# Fitting a minibinder to a TOBE domain

A surface that mixes hydrophobic patches with charged groups and exposed backbone poses a chemical problem. A binder must cover the oily parts while replacing the hydrogen bonds that polar groups lose when water is displaced. Here that surface belongs to a TOBE domain-containing protein from Sulfuricurvum, and the binder is a 66-residue minibinder that meets it with two helices and a tail.

Target sequence: MITSARNTLYGTVDSVITGAVNSEVVLSVGTEKIVATLTNESVKHLDITIGSSAYALIKSSSIILAKIKPLRISARNVIKASVTDVVAGAVNSEIKMVIGNTELTAIITNESCEELMIKKDDEVYAIFKASSVIVGML

Starting binder sequence: SDLEGYSPEELADYQEALGIWMEIIRNAYRRNGYSAAELDARKDEFIRAFRAWWNGETDDAPPPIP

Folding the sequences together gives this model.
Amino acid sequence: MITSARNTLYGTVDSVITGAVNSEVVLSVGTEKIVATLTNESVKHLDITIGSSAYALIKSSSIILAKIKPLRISARNVIKASVTDVVAGAVNSEIKMVIGNTELTAIITNESCEELMIKKDDEVYAIFKASSVIVGML
Amino acid sequence: SDLEGYSPEELADYQEALGIWMEIIRNAYRRNGYSAAELDARKDEFIRAFRAWWNGETDDAPPPIP
């Protein structure tokens, strides 16, 4: 069963660091920071400005879960989460979590869920690439 | 269509997420002085890119404007 395939996280633009082609945009979402990487053209067209209300759209299947904090990985988002529910489907499991005060859902295979022995009340690390984050402005 | 295997809940999740993304595109077009007609001319392109991402055909999120 797949019941929640997306995450929409509301916050504010904390920083914008402009590179040659891409910019790093950091959103403050509750007590957490979410990092997005967008082309400079996208930042301009969305009119992303520091202090503005914004949101992040994150596909639940783009989130990787680990039981141990990963070391030396290229994914910019590594956030400690507490599992609140595990909903098993036919092939995939929906893992509902909280990061600080914010709800987050990941979708992983049943095999992965079993291998990691993910259960309610576990602490896990939610991992996702900055380039997999869609940013919208309010 | 790529959506034929979706349950009612999965379809609703997709449609809501697509709606959010299309609003991002619409707002970007408006802020840059593009007309609704210019967006409509490319609407299917934006929908196809989002659907491909949603279905796992690409890892990176689609750009809101080329």

All structures and binding outcomes here come from computed models of the complex, not from measurements. Each round makes substitutions in the running best, initially the starting binder.

## Round 1: tryptophan 53 to valine, proline 66 to histidine

Is this variant a stronger or weaker binder than the running best?

Prediction: Weaker. Trp53, in the binder's second helix, lies against target Lys59 and Ile134, while Pro66 in the tail only grazes target Glu41. Valine may cover too little surface, but the variant cannot be placed reliably, so its contacts are unknown.

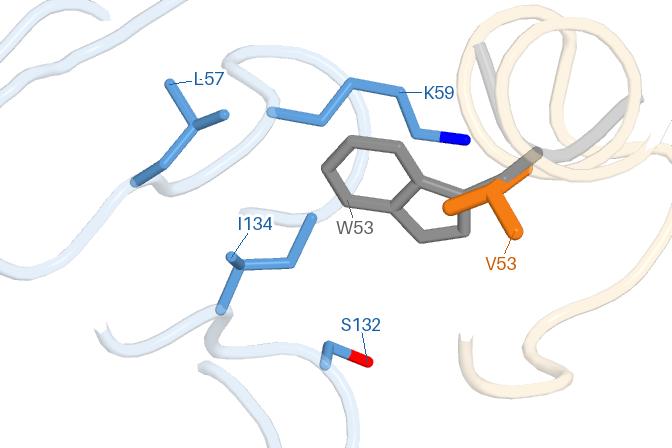
Tryptophan 53 (gray) to valine (orange), overlaid on the earlier pose, with target Leu57, Lys59, Ser132 and Ile134 in blue. Throughout, dashed lines are the polar contacts of just the one model drawn; the text goes by what most predictions agree on, which may be fewer bonds.

## Round 2: alanine 17 to tyrosine, alanine 61 to threonine

Which tag fits this variant: better, worse or tie?

Prediction: Worse. Ala17, in the first helix, touches target Arg6, and the tail's Ala61 pairs its backbone with that of target Ser131. No dependable binding arrangement emerges; either larger side chain might crowd a close approach.

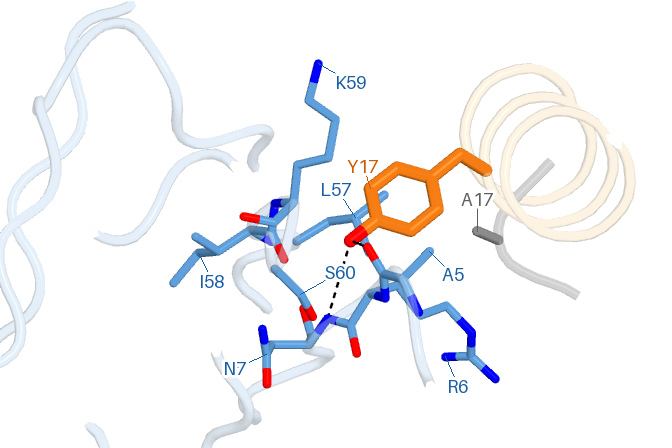
Alanine 17 to tyrosine, with target Arg6, Leu57 and Lys59.

## Round 3: glutamate 10 to aspartate, alanine 17 to aspartate

Are these two aspartates a good or bad idea for binding?

Prediction: A bad idea; modelled binding drops. Beforehand, binder Glu10 brushes target Ile2 and binder Ala17 meets target Arg6. An acid near arginine looks attractive, but the variant's position is too uncertain to show a salt bridge or explain the loss.

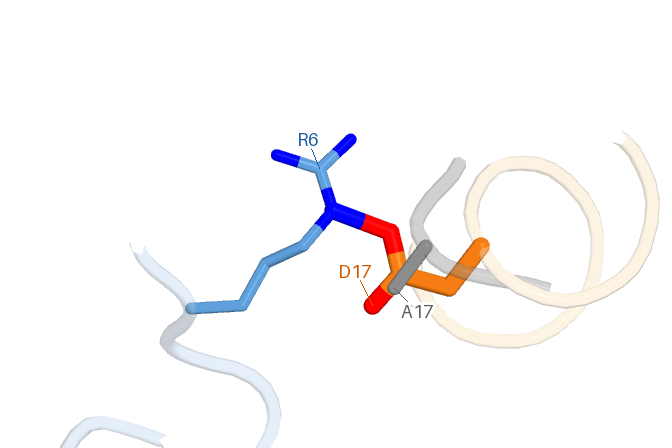
Alanine 17 to aspartate, with target Arg6.

## Round 4: isoleucine 20 to tyrosine, tryptophan 53 to valine

With these substitutions, does the binder hold the target any differently?

Prediction: Yes, it is expected to lose hold. Binder Ile20 rests on target Arg6 and Tyr55, so this pair alters packing on both helices. The new contacts cannot be trusted, and the starting binder remains the running best.

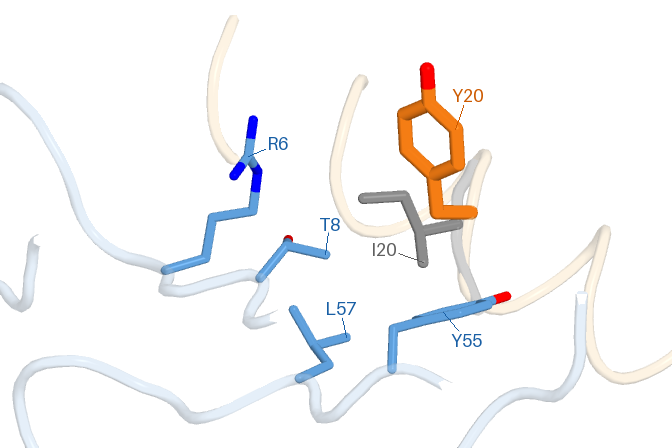
Isoleucine 20 to tyrosine, overlaid on the earlier pose, with target Arg6, Tyr55 and Leu57.

## Round 5: alanine 17 to serine, isoleucine 20 to valine

Does this pair make a stronger or weaker binder?

Prediction: Far stronger, and the modelled binder shifts position. Its residue 17 moves from target Arg6 to Leu57. Its Val20 keeps target Tyr55 and exchanges Arg6 for Thr3, Ser4, Ala5 and Leu57. Binder Ser7 and Glu10 gain hydrogen bonds to target Asn92, although binder Trp53 leaves target Lys59.

Compact side chains may let the helix settle more comfortably. Both substitutions carry forward.

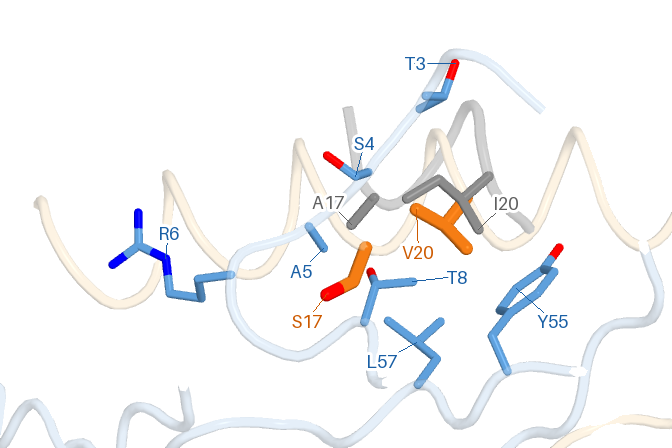
Isoleucine 20 to valine and alanine 17 to serine, with target Ala5, Arg6, Tyr55 and Leu57.

## Round 6: serine 17 to valine, aspartate 60 to glutamine

Is this variant better, worse or tied?

Prediction: Worse. Binder Val17 still meets target Leu57, and Gln60 in the tail adds a hydrogen bond to the backbone of target Thr37. However, binder Asp13 loses its packing against target Arg6, as does binder Val20 against target Ser4. Branched valine may nudge the helix out of place.

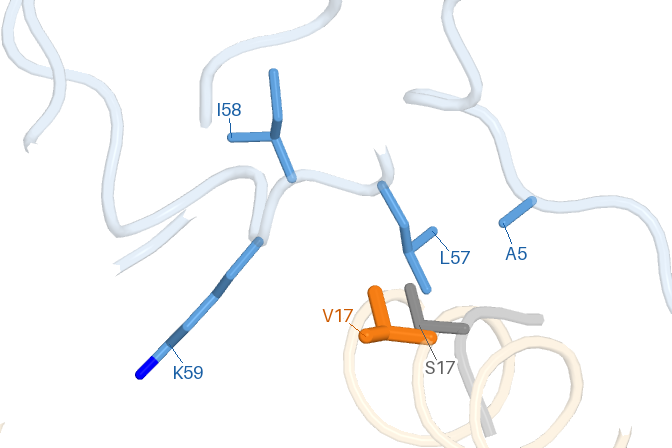
Serine 17 to valine, with target Ala5, Leu57 and Lys59.

## Round 7: tryptophan 21 to phenylalanine, proline 63 to glutamate

Good idea or bad idea for binding?

Prediction: A good idea; computed affinity rises. Binder Phe21 preserves tryptophan's contact with target Ile134. Where the tail's Pro63 only skims target Ser42, glutamate hydrogen-bonds to that serine and to both the side chain and backbone of target Thr39. Binder Asp13 also gains a salt bridge to target Arg6, and binder Trp53 regains target Lys59.

A carboxylate plausibly suits this cluster of hydrogen-bond donors, though neither substitution is tested alone. Both join the running best.

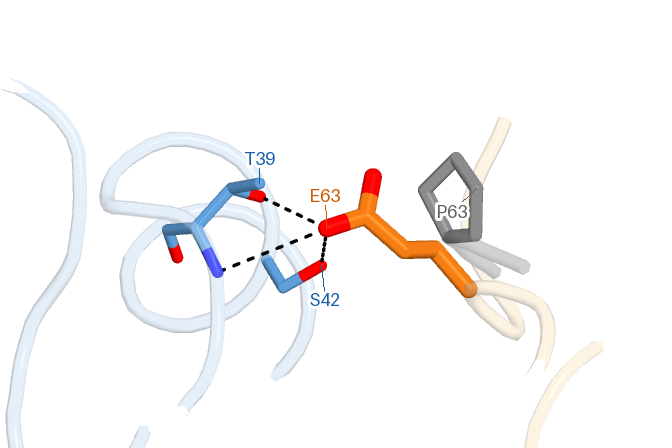
Proline 63 to glutamate, with target Thr39 and Ser42.

## Round 8: glutamate 9 to isoleucine, glutamate 63 to lysine

Does swapping in this pair change the binder's grip?

Prediction: Yes, the modelled grip loosens. Binder Ile9 lacks the backbone hydrogen bond that glutamate makes to target Arg6. Binder Lys63 still touches target Thr39 but loses the hydrogen bonds there and at Ser42, probably because its charged amine cannot accept them. The salt bridge from binder Asp13 also disappears.

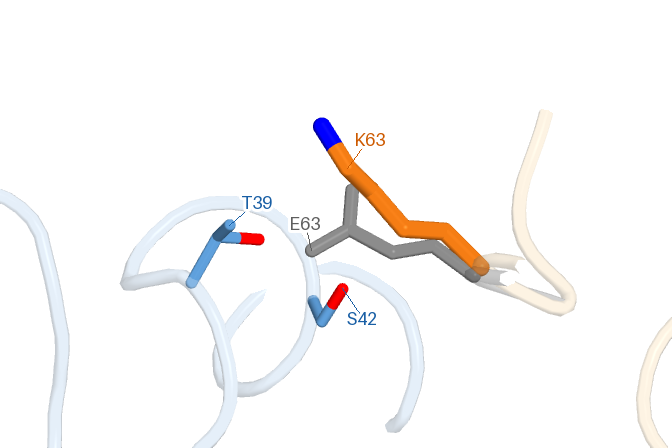
Glutamate 63 to lysine, with target Thr39 and Ser42.

## Round 9: phenylalanine 21 to leucine, asparagine 32 to tyrosine

Is this binder stronger or weaker than the running best?

Prediction: Far weaker. Binder Leu21 retains target Ile134. Binder Tyr32 stays against target His45, but trades asparagine's hydrogen bond to that residue's backbone for one to the backbone of target Lys44. The longer side chain may displace the helix, since binder Asp13 loses its salt bridge and binder Val20 leaves target Tyr55.

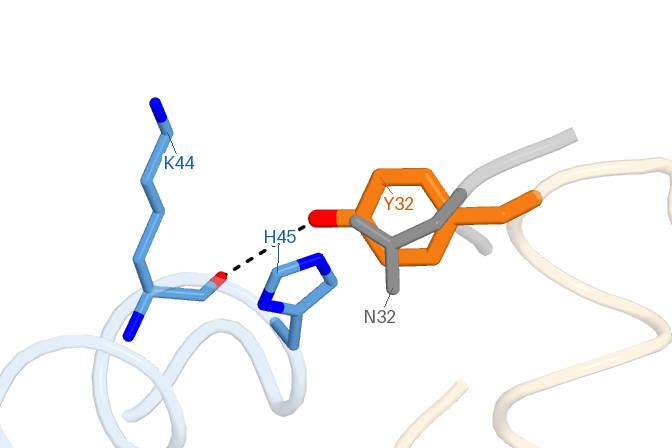
Asparagine 32 to tyrosine, with target Lys44 and His45.

## Round 10: serine 17 to aspartate, isoleucine 65 to valine

Better, worse or tie: which applies?

Prediction: Worse, by a wide margin. Binder Ser17 sits against target Leu57, and the tail's Ile65 spans target Glu41, Ser42, His45 and Leu46. Placing charge beside leucine and trimming the tail's packing could both be costly, but no reliable pose is available to check this.

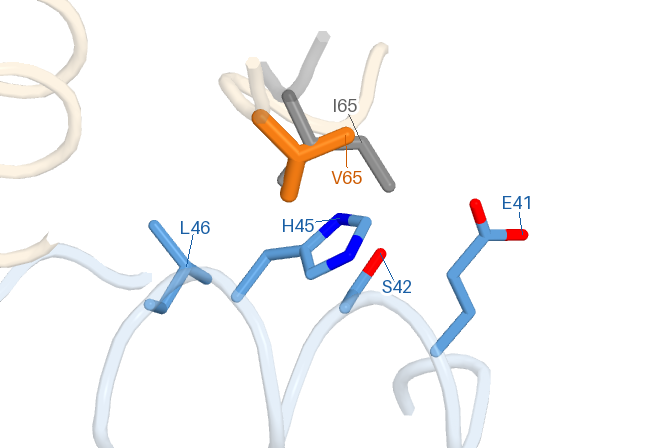
Isoleucine 65 to valine, with target Glu41, Ser42, His45 and Leu46.

## Round 11: glycine 19 to asparagine, isoleucine 24 to tyrosine

Is enlarging these two residues a good or bad idea?

Prediction: A bad one; computed binding falls sharply. Binder Asn19 finds no lasting partner. Binder Tyr24 keeps isoleucine's contacts with target Tyr55 and Gly136 and adds Leu57, Ile134 and Leu138, while binder Val20 loses target Tyr55. These contacts do not readily explain so large a drop.

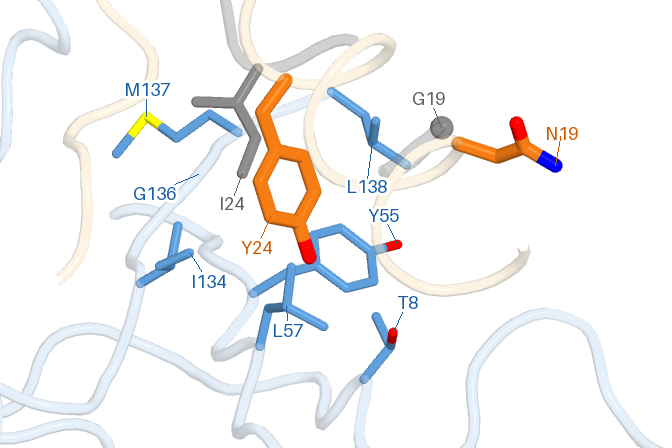
Isoleucine 24 to tyrosine and glycine 19 to asparagine, with target Tyr55, Leu57, Ile134 and Leu138.

## Round 12: glutamate 10 to aspartate, glutamate 16 to asparagine

Does the binder hold on differently with these shorter side chains?

Prediction: Yes, it is expected to hold on better. Binder Asp10 forms a salt bridge with target Arg6, which glutamate only brushes. Binder Asn16 stays against target Ser4 and Ala5 and adds a hydrogen bond to that serine's backbone, although binder Glu9 loses its backbone bond to target Arg6.

Shorter side chains may position their polar groups more precisely. This variant becomes the running best.

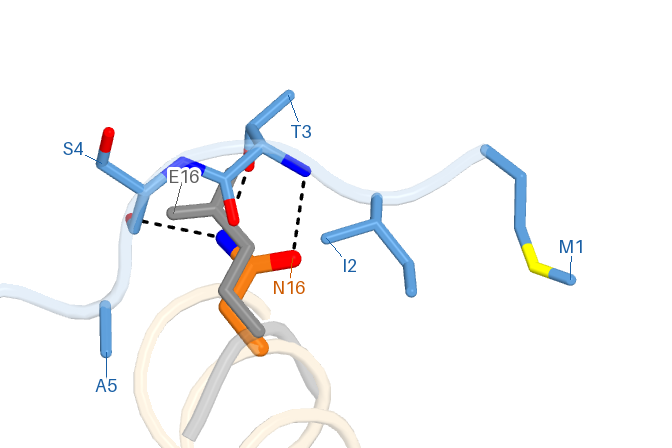
Glutamate 16 to asparagine, with target Thr3, Ser4 and Ala5.

## Round 13: glutamate 63 to proline, isoleucine 65 to leucine

Does this tail give stronger or weaker binding?

Prediction: Much weaker. Restoring proline removes the hydrogen bonds to target Thr39 and Ser42. Of isoleucine's partners, binder Leu65 keeps only target Ser42, and binder Pro66 slips off target His45. Lost polar bonds and altered branching probably both matter.

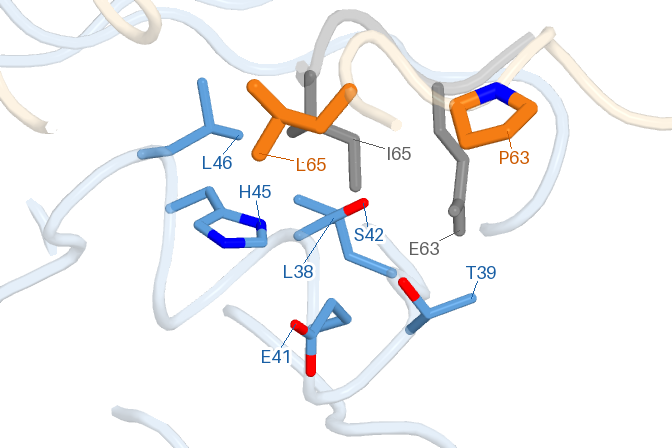
Isoleucine 65 to leucine and glutamate 63 to proline, with target Thr39, Ser42 and His45.

## Round 14: serine 17 to aspartate, aspartate 44 to proline

Should this variant be tagged better, worse or tie?

Prediction: Far worse. Binder position 17 makes only glancing contact before and after, and position 44 has no steady partner. Yet binder Asp13 loses its bond to the backbone of target Arg6, and binder Asn16 its packing against target Ser4 and Ala5. Aspartate may unsettle the first helix, or proline may distort the second.

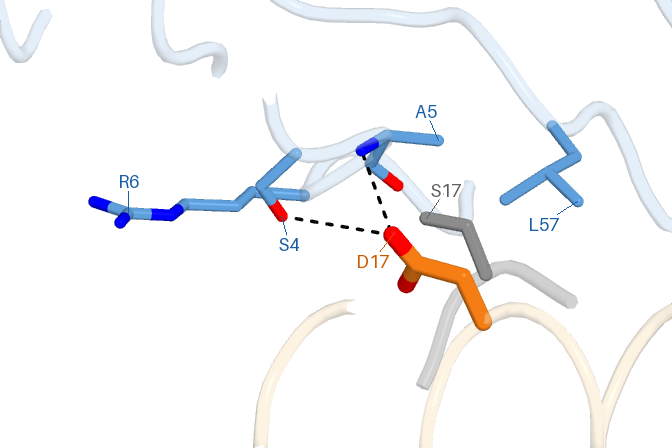
Serine 17 to aspartate, with target Ser4, Ala5, Arg6 and Leu57.

## Round 15: aspartate 10 to glutamine, serine 17 to methionine

For binding, is this pair a good or bad idea?

Prediction: A bad idea; expected affinity drops steeply. Neutral Gln10 on the binder gives up the salt bridge to target Arg6. Binder Met17 contacts target Ala5 and Leu57 more fully than serine does, but that packing may fail to repay the lost charge pair, or the bulk may itself be unwelcome.

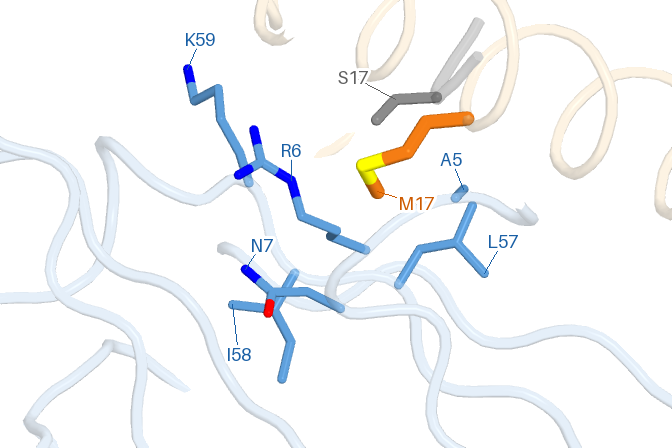
Serine 17 to methionine, with target Ala5, Arg6 and Leu57.

## Round 16: aspartate 13 to tyrosine, isoleucine 65 to lysine

Do these substitutions alter the hold on the target?

Prediction: Yes, the modelled hold is far weaker. Binder Tyr13 hydrogen-bonds to target Ser60, but target Arg6 loses its salt bridges to binder positions 10 and 13. Binder Lys65 pairs with target Glu41 while abandoning target His45 and Leu46. The new polar contacts seem poor compensation.

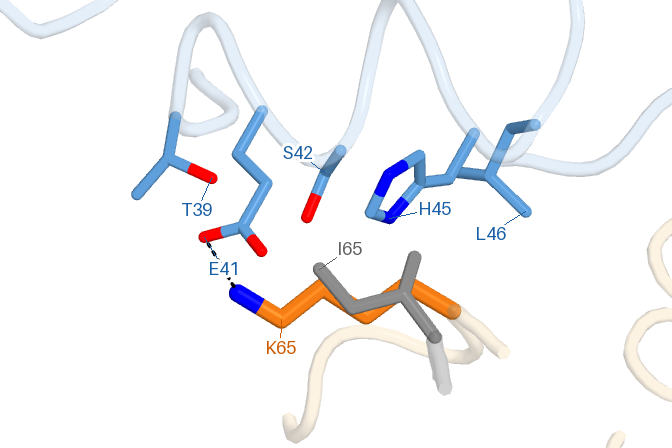
Isoleucine 65 to lysine, with target Glu41, Ser42, His45 and Leu46.

## Round 17: alanine 28 to tyrosine, phenylalanine 50 to leucine

Is this variant stronger or weaker than the running best?

Prediction: Far weaker. Binder position 50 remains marginal to the interface. Binder Tyr28 presses against target His45, which alanine only grazes, while binder Asn32 loses that histidine and binder Arg31 loses its salt bridge to target Asp47. The ring appears to displace its neighbours' interactions.

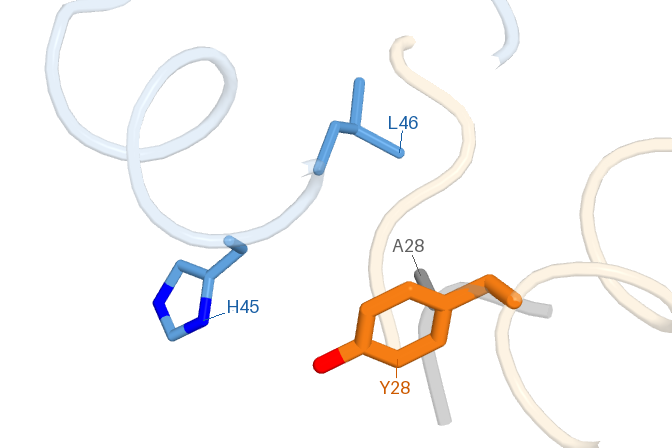
Alanine 28 to tyrosine, with target His45 and Leu46.

## What this target wants from a binder

The overall best is the round 12 design, with a confidently modelled interface and far better predicted binding than the start. It carries Asp10, Asn16, Ser17, Val20, Phe21 and Glu63.

Final binder sequence: SDLEGYSPEDLADYQNSLGVFMEIIRNAYRRNGYSAAELDARKDEFIRAFRAWWNGETDDAPEPIP

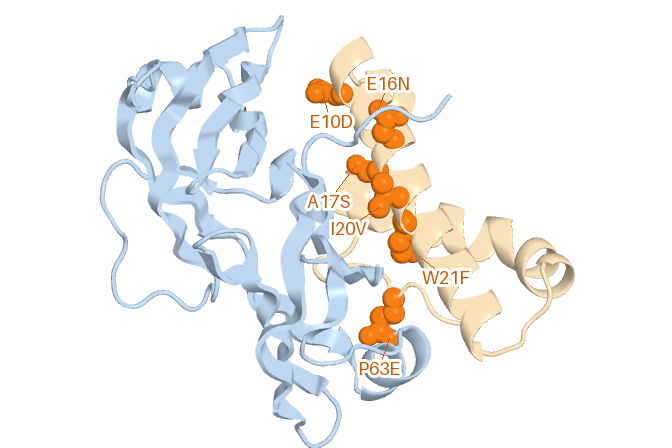
The final complex, with the target pale blue, the binder pale orange and side chains that differ from the start as orange spheres.

Because substitutions come in pairs, preferences at single positions are inferences. Binder Asp10, for example, appears in both a losing and a winning variant.

Along the first helix, the predictions favor short acids at 10 and 13 for target Arg6, and an amide at 16 for the backbone of target Ser4. They favor a small residue at 17, then hydrophobic Val20, Phe21 and Ile24 over the target's Tyr55, Leu57, Ile134 and Gly136. Binder Arg31 and Asn32 secure the far end at target Asp47 and His45.

On the second helix, the favored designs keep Trp53 and Trp54 against target Lys59. In the tail, they use Asp60 and the Ala61 backbone to bond with target Ser131, a hydrogen-bond acceptor at 63 for target Thr39 and Ser42, and isoleucine at 65 to lie along the target helix.

The predictions disfavor variants with anything larger than serine at binder position 17, tyrosine at 13, 20, 24, 28 or 32, or replacements for Trp53, Glu63 or Ile65. Above all, they argue against adding contacts at the expense of the polar bonds to target Arg6, Thr39 and His45.